Nanobody mutations against a Klebsiella N-acetyltransferase

The target was a MSMEG_0567/Sll0786 family nitrogen starvation N-acetyltransferase from Klebsiella pneumoniae, possibly just one domain of it. All structures and effects on binding described here came from prediction, not from laboratory measurement.

Target sequence: MNDYAGYTIKWVTLPWEREQAYALRRQVFCREQGLFADDDRDEIDDHAHLLVALGCVAGWHDRVVGTVRIHQQSPGVWLGSRLAVDAAYRRQGQLGPTLIRLAVCSAHALGCEAFYAQVQQ

Starting nanobody, numbered sequentially rather than by an antibody scheme: QVQLQESGGGLVQTGGSLRLSCKASGRNFDIVIDAWSRQAPGKQREFVASIVSGDGRTYYSGSVKGRFTVSRDNAKETVYLQMNDLKPEDSAVYYCAALVNIYSGGRVDLSLYWGRGTQVTVSS

A model of the two together, with the target as the first chain:
């Protein structure tokens, strides 16, 4: 039978969402890509706003499957960074672009005049 | 859906003060960001101020910083813009906007809503 897995995107409002976003970033940037040893956290995380995608199986949110952070680099200039997507959600190809679109929308609500996305390889 | 209603606009002398309000109403939503923008005739809409409802962080355009204060009453779902030391260049239609989580059928969507605007006119 079909196993449809969807997602919804929101700002982080709960501690478990934040902790799972950080865990997803560790999985992607440390374990998969080897860009950092044990943790990709930095001082930007002290000031950034965090968006998450929550996986939805049979209408239930069960875990963070995507995340991106945004912060203001200088007045009116915002950066999106640390875009991470769970491997199981990469085949759809839409979660990453959707996270970025909503990050841009969110930044503009906060006064963004120019938005830049930093993509890890 | 969510409806936003501005109030408090009007005519004021240079150096005066006004306080704008924006009340949100509707069902099954959480506001994440409240923002104020303004548009003067012949100009593009520009950002004025914003507040993040969860942690209270605020952002201001350079042209209003130090003169305007944004604040929020979470219980009333109302955001305020206190405008002090008003100048003729502050004359504009002021719009509130809200970025919200909308809940429906066990799912959540992030959506942006705008009010209809309220006129502020500062005379010399």
């Amino acid at each position: 039978m079909n196993d449809y897995a969807g997602y919804t995107i929101k700002w982080v409002t709960l501690p478990w969402e934040r902790e799972q976003a950080y865990a997803l970033r560790r999985q992607v940037f440390c374990r998969e890509q080897g860009l950092f040893a044990d943790d990709d956290r930095d001082e930007i995380d002290d000031h950034a706003h965090l968006l998450v995608a929550l996986g939805c199986v049979a209408g239930w949110h069960d875990r963070v499957v995507g995340t991106v952070r945004i912060h203001q680099q200088s007045p009116g200039v915002w950066l999106g960074s640390r875009l991470a997507v769970d491997a199981a959600y990469r085949r759809q190809g839409q979660l990453g672009p959707t996270l970025i679109r909503l990050a841009v929308c969110s930044a503009h609500a906060l006064g963004c005049e120019a938005f830049y996305a930093q993509v890890q390889q | 859906q969510v409806q936003l209603q501005e109030s408090g606009g009007g005519l004021v002398q240079t150096g005066g003060s006004l306080r704008l309000s924006c009340k949100a109403s509707g069902r099954n939503f959480d506001i994440v960001i409240d923002a104020w923008s303004r548009q003067a005739p012949g100009k593009q809409r520009e950002f004025v101020a914003s507040i993040v409802s969860g942690d209270g962080r605020t952002y201001y355009s350079g042209s209003v910083k130090g003169r305007f204060t944004v604040s929020r009453d979470n219980a009333k779902e109302t955001v305020y813009l206190q405008m002090n030391d008003l100048k003729p260049e502050d004359s504009a239609v002021y719009y509130c906007a809200a970025l919200v989580n909308i809940y429906s059928g066990g799912r959540v969507d992030l959506s942006l809503y705008w009010g209809r605007g309220t006129q502020v006119t500062v005379s010399s």

The site on the target included a strand carrying T8, K10 and W11, a helix carrying S106, A109 and L110, and a patch around H47, H49 and W78. At the start, the binder's CDR1 lay against W11 and the helix, CDR2 faced the histidine patch, and CDR3 reached the strand.

Trial 1 combined V52Y in CDR2 with G106L in CDR3, and predicted affinity fell sharply. V52 had rested against target H49, while G106 had no steady contact. No reliable pose emerged. Tyrosine may have crowded H49, or the loop may have needed glycine's flexibility.

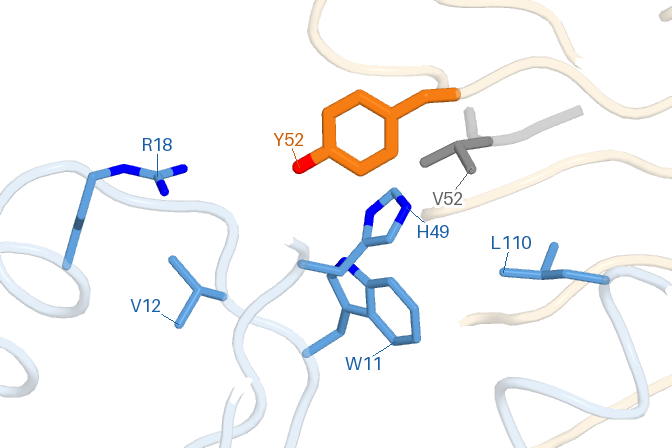
V52Y near target W11, H49 and L110, with the old side chain gray, the new one orange and target residues blue. Each close-up shows one of several predicted models, with close polar atoms joined by dashes; the discussion ignores those that don't recur across predictions.

Trial 2 made N101Q in CDR3, and predicted affinity rose. Asparagine had only grazed target K10 and W11. Glutamine, one methylene longer, packed against both and hydrogen-bonded to the W11 backbone, so the extra reach probably helped. This became the running best.

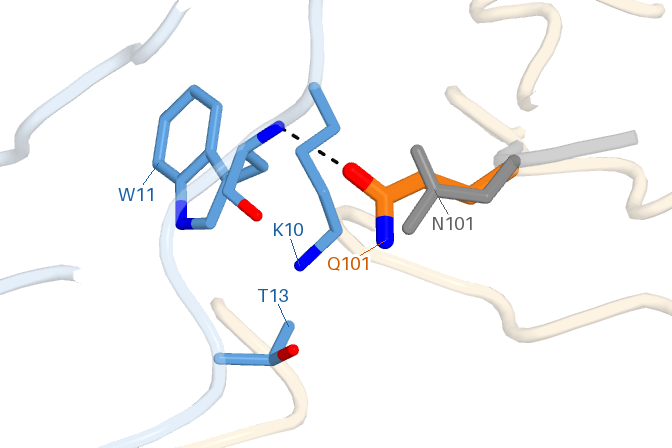
N101Q beside target K10, W11 and T13.

In trial 3, V108H in CDR3 left predicted affinity about level. Histidine kept valine's packing on target K10 and added packing and a backbone hydrogen bond at T8. Binder V52 lost contact with target H49, perhaps offsetting that gain. Valine stayed.

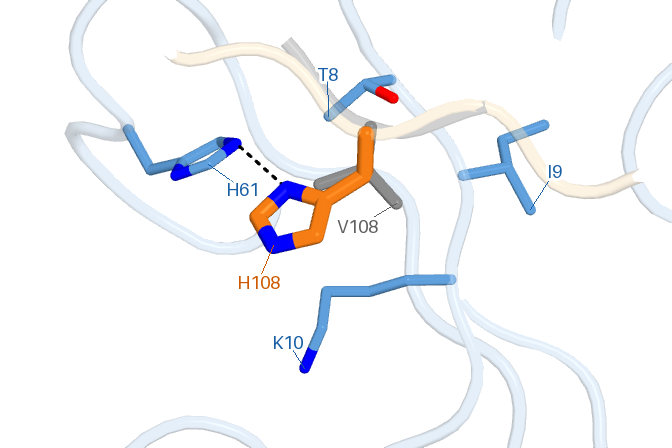
V108H beside target T8, I9 and K10.

Trial 4 brought R57T and Y59W in CDR2 together with R107N in CDR3. Predicted affinity dropped steeply. R57 had hydrogen-bonded to the target's H47 backbone and packed on H47 and H49. Y59 had hydrogen-bonded to H49 and lain against target Q72, W78 and L110, whereas R107 only brushed the strand. The variant could not be placed with confidence, plausibly because both CDR2 anchors had changed.

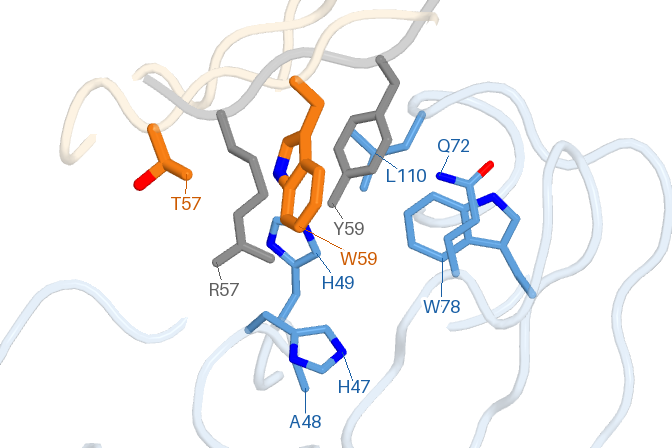
Y59W and R57T near target H47, H49, W78 and L110.

With R57P and Q101E in trial 5, predicted affinity again fell far, and no dependable pose remained. Proline could not supply arginine's hydrogen bond to target H47, and glutamate lacked the amide donor that glutamine could offer the W11 backbone. Either loss might have been responsible.

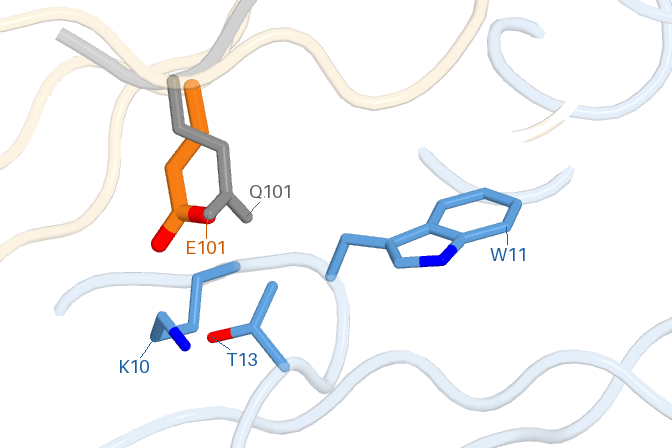
Q101E near target K10 and W11, with the variant laid onto the earlier pose.

Trial 6 paired R57G with Y59W, giving a large fall in predicted affinity. Glycine removed the side chain that reached target H47, and tryptophan put a bulkier ring without a hydroxyl beside H49. With no trustworthy pose, their effects could not be separated.

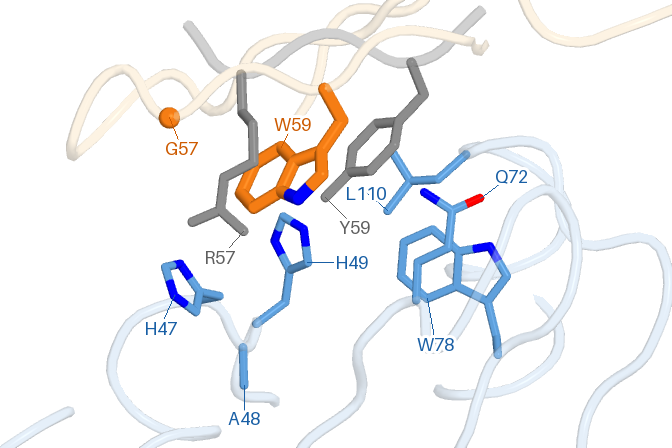
Y59W and R57G near target H47, H49, Q72 and W78.

Trial 7 introduced R57Q along with L99F and R107W in CDR3, and predicted affinity fell heavily. Yet Q57 kept the bond to the target's H47 backbone, and W107 spread over G6, Y7, T8 and C56. F99 kept target S106 but exchanged W11 for C105. Losing that W11 packing or two positive charges may have mattered, though the contacts did not explain so large a fall.

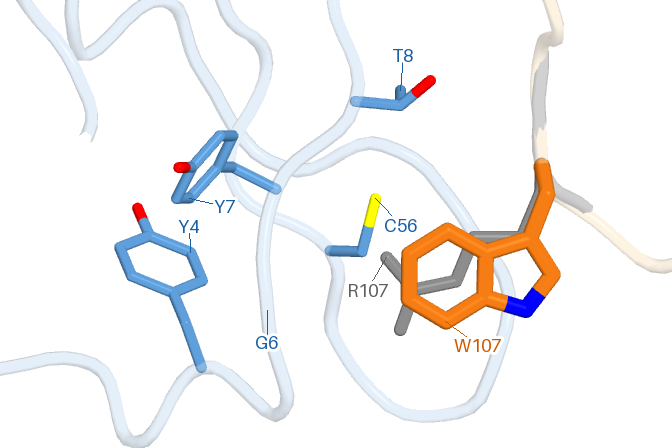
R107W beside target G6, Y7, T8 and C56.

Y59H alone, in trial 8, sent predicted affinity far down and left the pose uncertain. The smaller, more polar histidine probably could not both hydrogen-bond to target H49 and cover W78 and L110 as tyrosine had. This change could by itself undo the modelled interface.

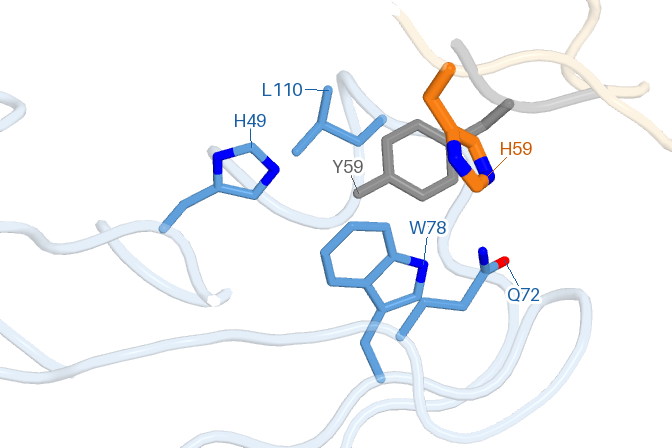
Y59H among target H49, Q72, W78 and L110.

Trial 9 made Y59G, L99T and R107D. Predicted affinity fell steeply, with no convincing pose. Glycine removed the tyrosine ring, threonine offered less nonpolar surface than leucine to target W11 and S106, and aspartate reversed a peripheral charge. Given trial 8, losing Y59 may have sufficed.

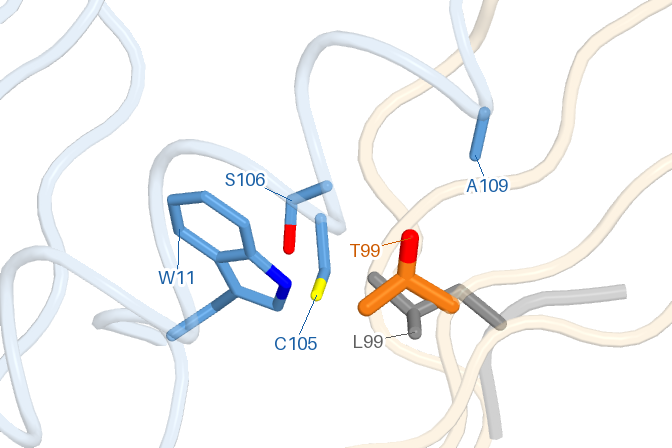
L99T near target W11, S106 and A109.

Trial 10 changed CDR1 with V32M and I33V, and predicted affinity rose. The longer methionine kept target W11 and also reached T13, while the smaller valine retained isoleucine's contacts with W11, A109 and L110. Binder S50 gained a hydrogen bond to the target's L110 backbone, suggesting a closer fit. Both mutations were carried forward, their separate contributions unknown.

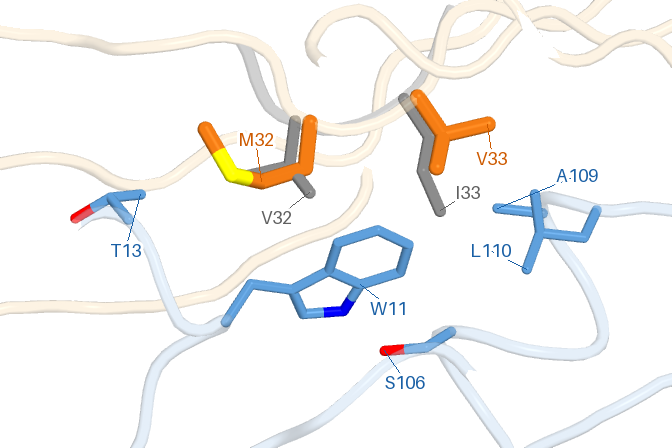
I33V and V32M beside target W11, T13, A109 and L110.

For V33L, Y59L and the CDR3 mutation L110R in trial 11, the result was a large fall in predicted affinity. No pose was reliable. Leucine at 59 lacked the hydroxyl for target H49, and at 33 it may have fitted the helix poorly. Arginine brought a charge to where binder L110 had packed on target W11.

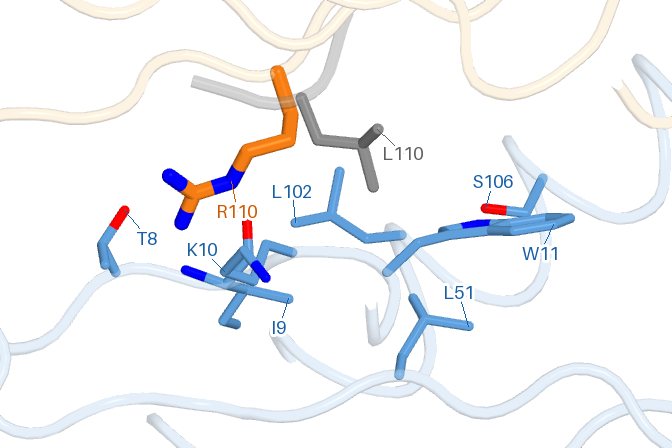
Binder L110R near target K10, W11 and L102, with the variant laid onto the earlier pose.

Trial 12 combined G54I in CDR2 with L110F, and predicted affinity hardly moved. The pose shifted. I54 met target W11 and T13 where glycine had no steady contact, and F110 lay on R101, L102 and C105 instead of W11. Binder M32 gained a backbone hydrogen bond to W11, but V33 lost its packing there and R57 its packing on H47. Gains and losses seemed to cancel, and neither mutation was kept.

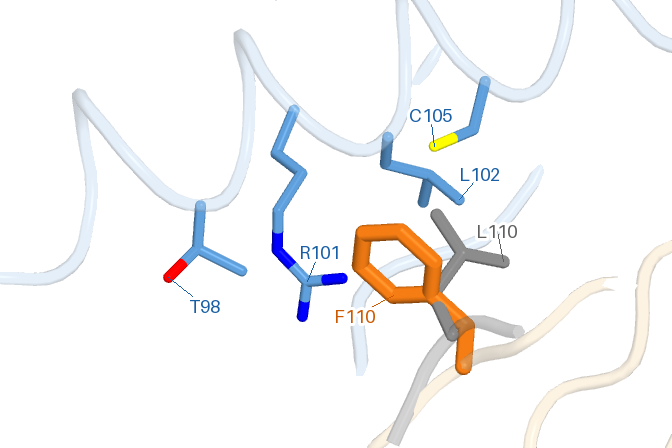
Binder L110F against target R101, L102 and C105, with the old binder laid onto the new pose.

In trial 13, R57W with D109A in CDR3 lowered predicted affinity greatly. Tryptophan packed on target H47 and H49 but lost arginine's hydrogen bond to the H47 backbone. Binder position 109 had no steady contact either way, yet backbone bonds from binder G106 to target H61 and V108 to T8 disappeared. Lost polar pairing and a disturbed CDR3 were both plausible causes.

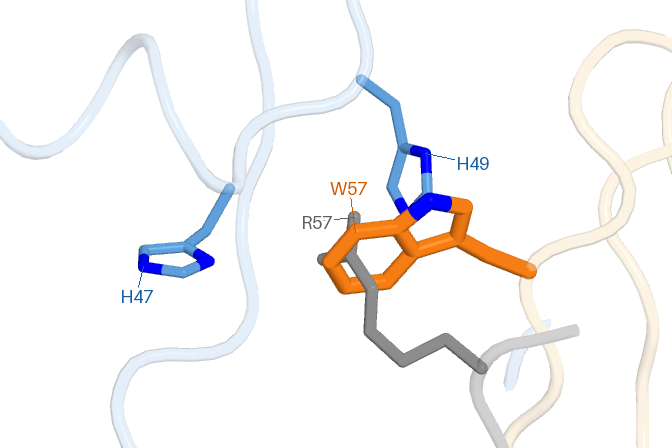
R57W beside target H47 and H49.

Trial 14 made V108W, L110F and S111G in CDR3. Predicted affinity rose, and this became the running best. V108 had touched only the strand, but in a shifted pose the broad tryptophan bridged target Y7, T8 and I9 to helix residues T98 and L102. F110 again lay on R101, L102 and C105, while position 111 still had no steady contact. Because L110F had brought no net gain alongside G54I, W108 seemed a likely contributor, though it was never isolated.

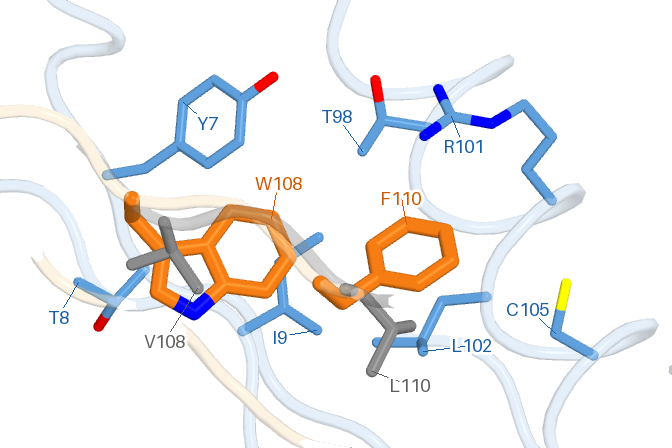
V108W and L110F against target Y7, I9, T98, L102 and C105, with the old binder laid onto the new pose.

Trial 15 tried D55G and R57T in CDR2 with F110Y, and predicted affinity fell sharply. D55 had only skimmed target H49, but threonine lost all of R57's hydrogen bonds, by then to H49 and the H47 and A48 backbones. Y110 retained only L102, and binder W108 lost target I9 and L102. Both ends of the interface appeared to loosen.

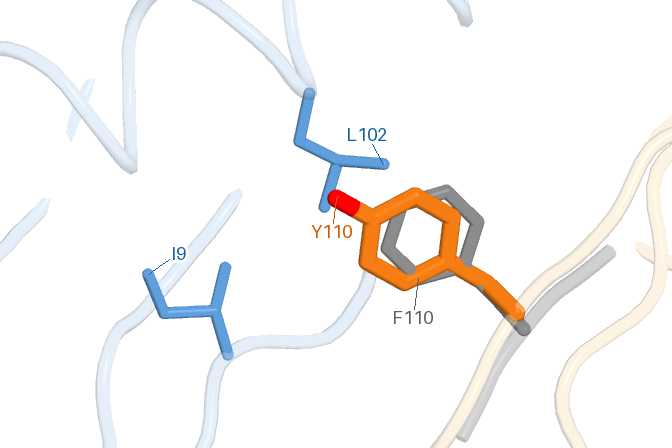
F110Y near target I9 and L102, with the old binder laid onto the new pose.

The best design overall came from trial 14 and carried V32M, I33V, N101Q, V108W, L110F and S111G. Its predicted affinity was far above that of the start, and its interface was modelled with confidence.

Final sequence: QVQLQESGGGLVQTGGSLRLSCKASGRNFDIMVDAWSRQAPGKQREFVASIVSGDGRTYYSGSVKGRFTVSRDNAKETVYLQMNDLKPEDSAVYYCAALVQIYSGGRWDFGLYWGRGTQVTVSS

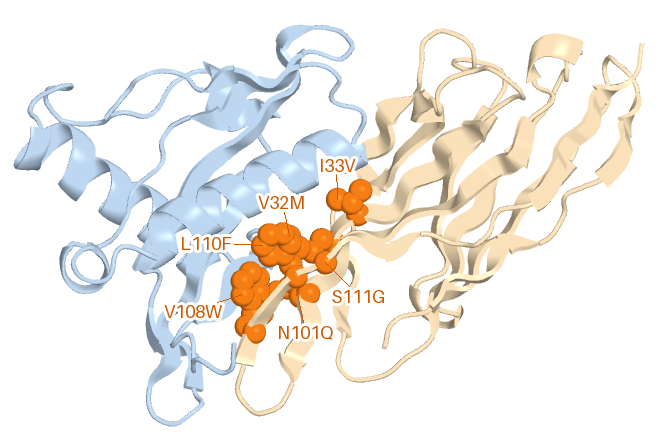
The final complex, with the target pale blue, the binder pale orange and side chains that differ from the start as orange spheres.

The predictions favored a polar anchor at the target's histidine patch, with binder Y59 bonding to H49 while covering W78 and L110, and binder R57 reaching the H47 and A48 backbones. Around target W11, A109 and L110, they favored modest nonpolar side chains in binder M32, V33 and V52, supported by F47 and a hydrogen bond from S50. Glutamine was preferred to asparagine at binder 101, although it finally touched only target K10. The surface around target L102 suited binder L99 and the aromatic pair W108 and F110.

The clearest thing to avoid was replacing Y59. Every variant lacking R57 or L99 also had much lower predicted affinity, though always with other mutations present. Added contacts alone did not ensure a predicted gain, and the improvements all left both CDR2 anchors in place.